# Side-chain swaps in a minibinder against the sigma-1 attachment protein

The starting design is an 85-residue minibinder that lays two helices across a mostly helical site on its target, the outer capsid attachment protein sigma-1.

Target sequence, possibly just one domain: MKESVIRKVFCALNWPPKTGAFQKLITFVVEGLAAKAESSTVQQLQTKVETLESTVNTLQETVTTLSGKVSTLESNYTSLEGRVTALETPQG

Starting binder: SALRAYVLKNADAIELFFDNLIEQLKRLKSMIEAIETAEDPEKAGKEIERFARKIRKAKNKFFNAMENLDPNLLKIAEDIVKEFQ

The binder's first helix follows the target helix from L45 to K69, with salt bridges from binder D19 to target K48 and, in the following loop, binder E36 to target K69. The second helix meets target K8, A12, N14, W15 and F22.

All structures and outcomes here are computed, not measured, and reflect how a structure prediction model rates each interface. Each candidate is compared with the parent sequence, meaning the best design so far, and swap positions always refer to the binder.

## 1. Positions 8 and 35

The first candidate swaps L to I at position 8, which has no consistent target contact, and I to L at position 35, which grazes target L66. The pair is predicted to impair binding. No reliable bound structure emerges, and the sparse original contacts don't explain the loss.

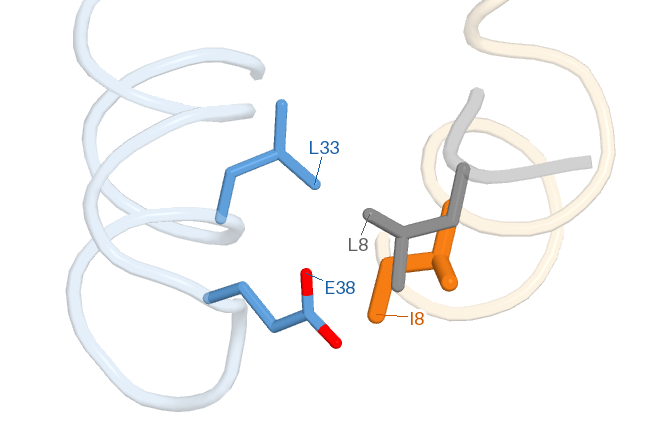
L to I at position 8 with target L33 and E38, showing the old side chain in gray, the new in orange and target residues in blue. Throughout, dashed lines are the polar contacts of just the one model drawn; the text goes by what most predictions agree on, which may be fewer bonds.

## 2. Positions 21 and 35

L to W at position 21 enlarges a residue resting on target W15 and L52, alongside I to M at position 35, near target L66. Predicted binding is essentially unchanged. The tryptophan adds target P17 and the methionine reaches target M1, but binder K59 loses its hold on target N14 and W15. Gains and losses may cancel, and the parent sequence stays.

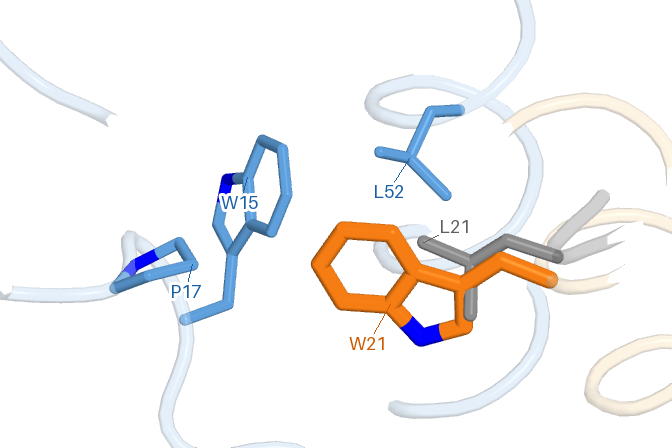
L to W at position 21, with target W15, P17 and L52.

## 3. Position 28

L to K at position 28 replaces a leucine lying against target L13 and L59. This single swap scores far below the parent sequence. The complex cannot be modelled confidently, but burying a charge between two leucines is the likely cost.

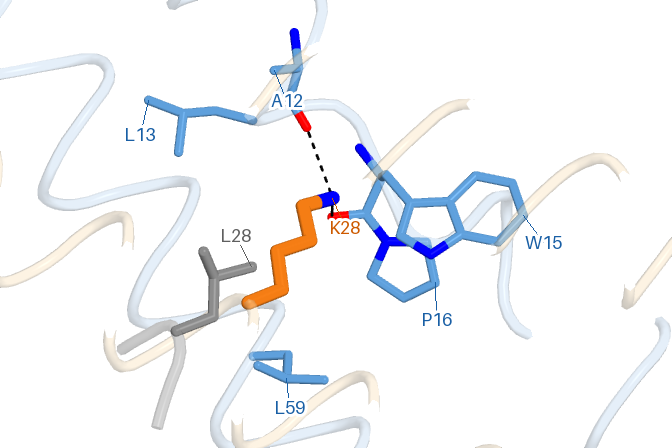
L to K at position 28, with target L13, W15 and L59.

## 4. Positions 3 and 19

Here L to V at position 3 shortens a residue brushing target L25, and D to K at position 19 reverses the charge paired with target K48. Together they are expected to hurt. The binder's placement is uncertain, though two facing lysines would plausibly repel.

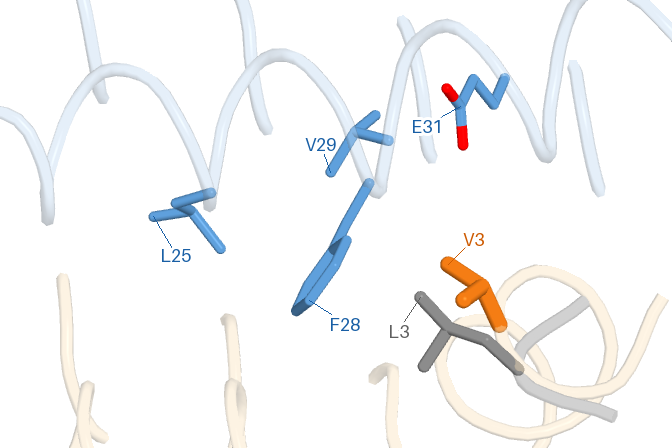
L to V at position 3, with target L25, F28, V29 and E31.

## 5. Position 59

The swap is K to I at position 59, where lysine lies against target W15 and hydrogen-bonds to the backbone of target N14. It is predicted to weaken binding. No dependable structure results, but an isoleucine side chain cannot donate that hydrogen bond, which probably matters.

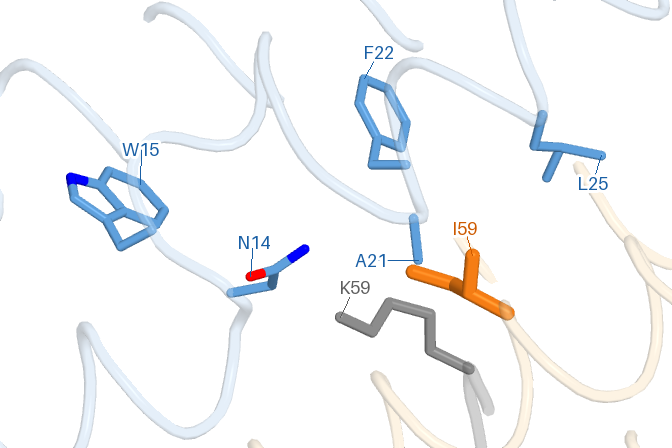
K to I at position 59, with target N14, W15 and F22.

## 6. Positions 3 and 15

This candidate combines L to F at position 3, in faint contact with target L25, and E to L at position 15, against target K48. It scores above the parent sequence, so both swaps carry forward. The phenylalanine covers target A21, K24 and L25, while the leucine meets target Q44, L45 and K48. Broader nonpolar packing at either site could account for the gain.

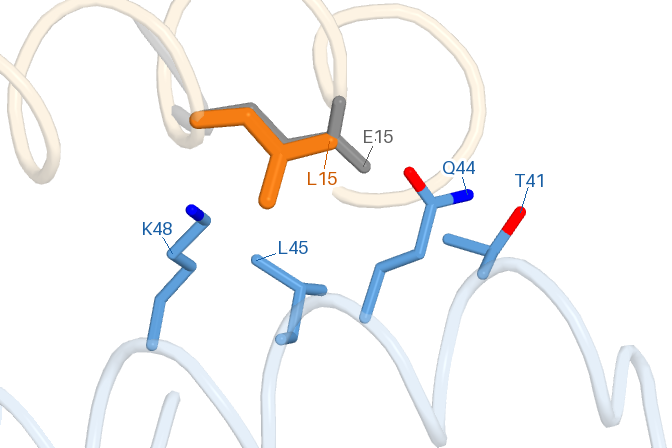
E to L at position 15, with target T41, Q44, L45 and K48.

## 7. Positions 18 and 19

F to S at position 18 replaces a ring touching target L25, K48, V49 and L52, and D to W at position 19 replaces the partner of target K48. The combination is predicted to weaken binding sharply, and gives no trustworthy complex. Lost hydrophobic packing, the lost salt bridge or both may be responsible.

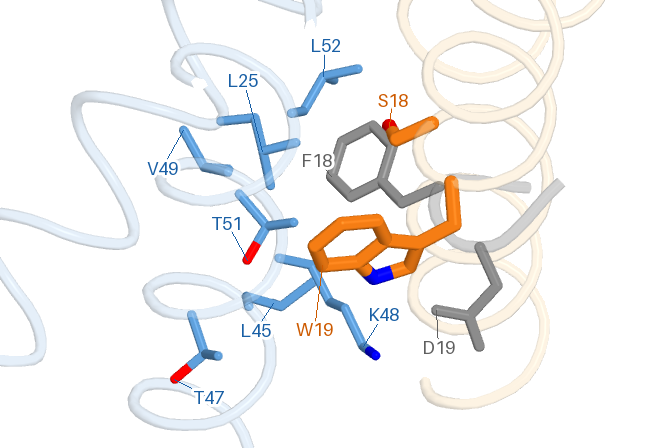
F to S at position 18 and D to W at position 19, overlaid on the parent's pose, with target L25, K48, V49 and L52.

## 8. Positions 32 and 56

Next come I to H at position 32, which contacts target T62, and R to K at position 56, which contacts target A12. The candidate scores far below the parent sequence. Its geometry is unresolved. Polar histidine may fit poorly where isoleucine packs, though the shorter lysine could also contribute.

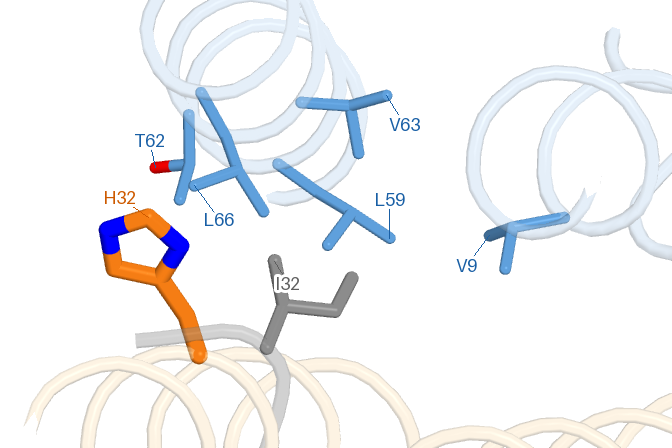
I to H at position 32, overlaid on the parent's pose, with target V9, L59, T62 and V63.

## 9. Positions 25 and 55

L to K at position 25 alters a contact with target T55, while I to H at position 55 alters a residue with no regular target partner. These swaps are expected to hurt badly. Without a reliable structure, my guess is that polar groups disrupt packing at the interface or between the binder's own helices.

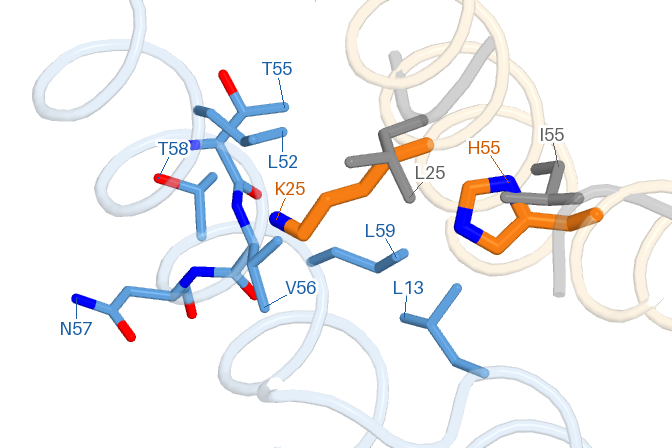
L to K at position 25 and I to H at position 55, overlaid on the parent's pose, with target L13, T55 and L59.

## 10. Positions 14 and 26

I to M at position 14, which sits on target L45, comes with K to N at position 26, which skims target T55. The candidate scores about level with the parent sequence and is not kept. Both new residues touch the target only lightly, while binder M66 picks up target A21 and L25, perhaps compensating.

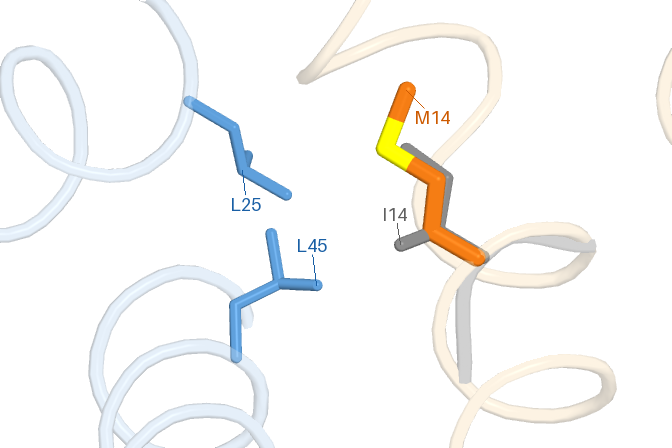
I to M at position 14, with target L25 and L45.

## 11. Positions 19 and 21

The swaps are D to Y at position 19, paired with target K48, and L to Y at position 21, against target W15 and L52. They are predicted to impair binding severely, leaving the arrangement uncertain. Since position 21 accepts tryptophan in candidate 2, bulk alone seems a weaker explanation than the missing charge or a poorly placed hydroxyl.

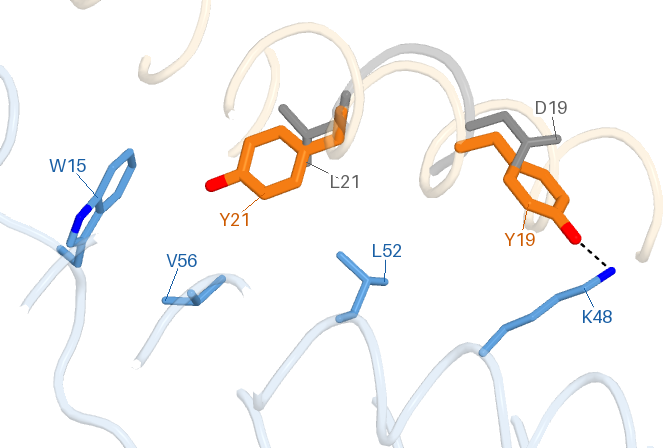
D to Y at position 19 and L to Y at position 21, with target W15, K48 and L52.

## 12. Positions 19 and 67

D to E at position 19 lengthens the acid facing target K48. E to A at position 67 trims a residue that touches target G20 and hydrogen-bonds to the backbone of target A21. The result scores far below the parent sequence, with no convincing placement. Alanine's side chain cannot make that bond, and the longer acid may also misalign the salt bridge.

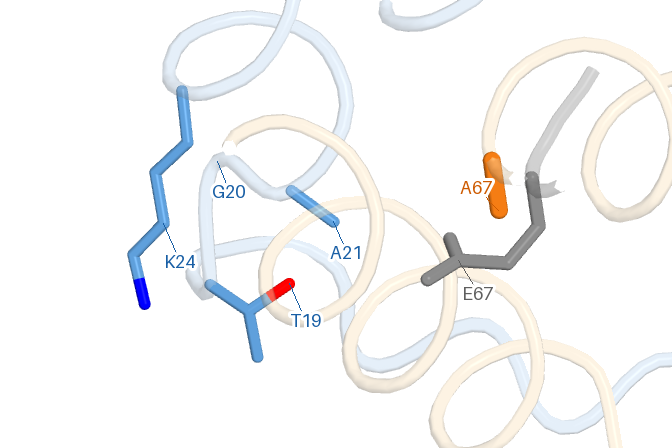
E to A at position 67, with target G20, A21 and K24.

## 13. Position 67

E to D at position 67 shortens the same acid beside target G20 and A21. It is expected to make little difference, and the parent sequence stands. Aspartate still bonds to the backbone of target A21, suggesting that this interaction matters more than side-chain length.

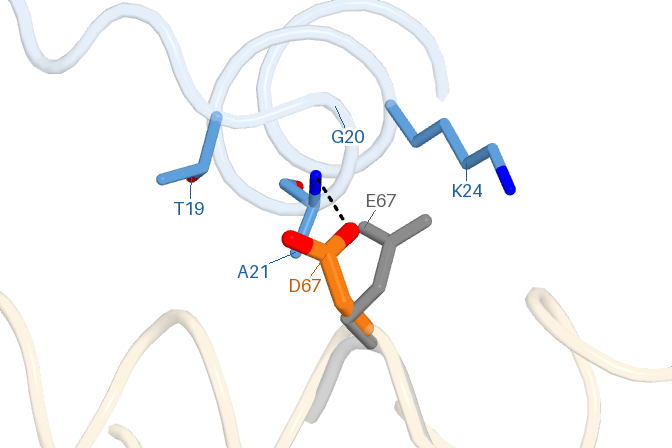
E to D at position 67, with target G20, A21 and K24.

## 14. Position 48

I to A at position 48 shrinks a residue that only just reaches target V9. This is predicted to improve binding and joins the parent sequence. The alanine now nestles against target V9, as do binder I32 and E49, while binder A52 gains target A12. Removing bulk probably lets the helices settle closer.

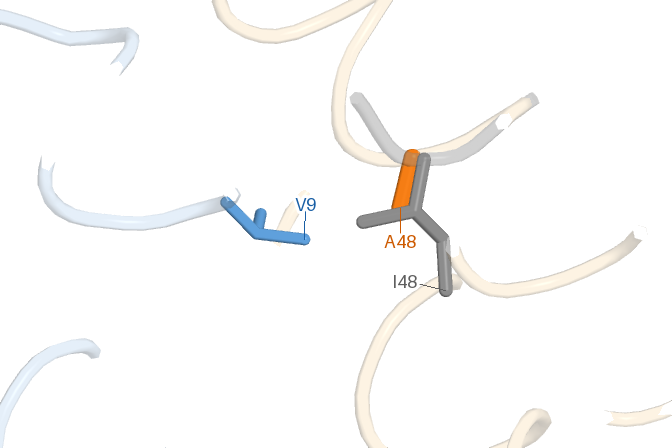
I to A at position 48, with target V9.

## 15. Positions 18 and 26

F to L at position 18 changes a contact with target L25, K48 and L52, and K to R at position 26 changes one grazing target T55. The pair is predicted to strengthen binding, and both are kept. Leucine retains target K48, while arginine merely brushes target T51 and T55. The benefit may be indirect, since binder I35 gains target L66 and binder E67 forms a salt bridge with target K24.

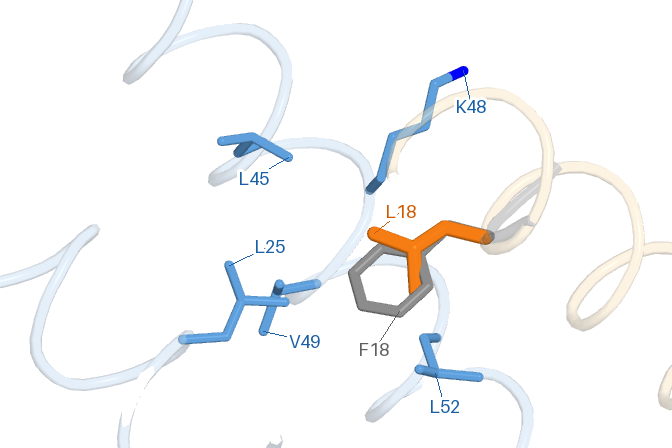
F to L at position 18, with target L25, K48 and L52.

## 16. Positions 35 and 59

I to L at position 35 reshapes a residue now touching target M1, I6 and L66. K to P at position 59 replaces a lysine that bonds to the backbone of target L13 and N14 and rests on target W15 and P17. Together they are expected to hurt greatly. The complex is unresolved, but proline cannot supply those bonds and may distort the helix. Leucine 35, also present in candidate 1, could share the blame.

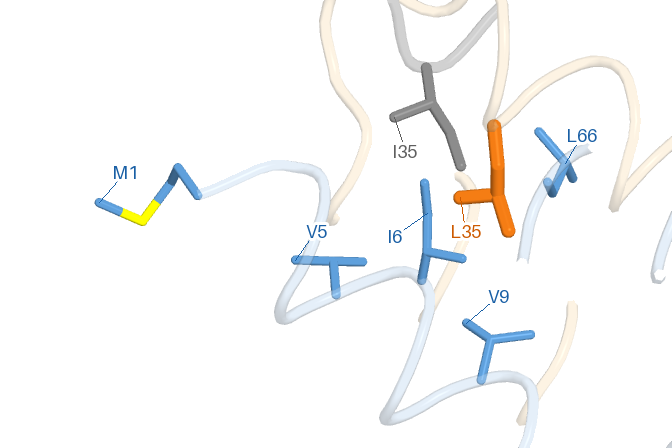
I to L at position 35, with target M1, I6 and L66.

## 17. Positions 45 and 66

This candidate has G to F at position 45, lightly touching target V5 and V9, and M to K at position 66, lightly touching target A21. It scores far below the parent sequence. The ring reaches target M1, V5 and I6, and the lysine bonds to the backbone of target A21. However, binder L28 loses target V9 and binder I32 loses target L59, so the added bulk may pry the central packing apart.

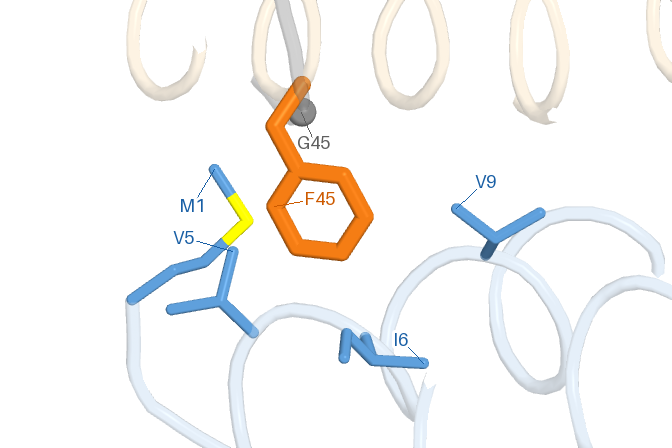
G to F at position 45, with target M1, V5, I6 and V9.

## 18. Position 3

F to V at position 3 replaces the ring covering target A21, K24 and L25. On its own, this is predicted to weaken binding greatly. Valine keeps only target K24, and binder V7 also loses target L25. The short side chain apparently cannot span this patch.

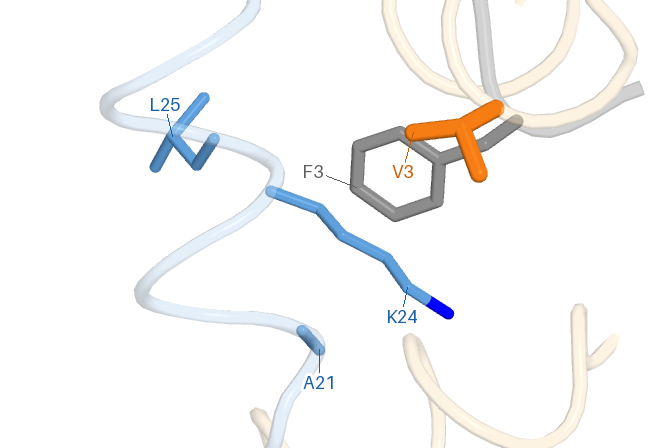
F to V at position 3, with target A21, K24 and L25.

## What the predictions favor

The best design is candidate 15, which scores far above the start and has a confidently modelled interface. It carries L to F at position 3, E to L at 15, F to L at 18, K to R at 26 and I to A at 48.

Final binder: SAFRAYVLKNADAILLFLDNLIEQLRRLKSMIEAIETAEDPEKAGKEAERFARKIRKAKNKFFNAMENLDPNLLKIAEDIVKEFQ

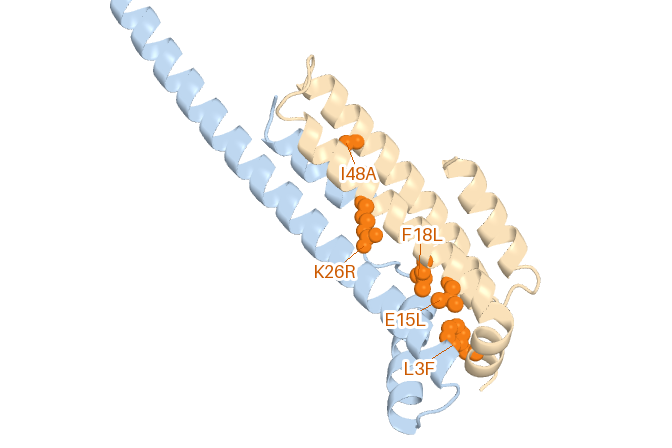
The final complex, with the target in pale blue, the binder in pale orange and side chains that differ from the start as orange spheres.

The predictions favor a hydrophobic stripe along the binder's first helix. Single swaps support a large ring at position 3, over target A21, K24 and L25, and leucine at 28, against target L59. Paired swaps suggest, less directly, nonpolar residues at 15, 18, 25 and 32. Where the second helix passes target V9, small side chains are preferred: alanine at 48 and probably glycine at 45.

Polar residues are favored where they have specific partners: lysine at 59 for the target backbone around N14, either acid at 67 for the backbone of target A21, and probably aspartate at 19 for target K48, although that position is never changed alone. Avoid removing these anchors, putting charge into the hydrophobic stripe, placing proline in the second helix or crowding target V9.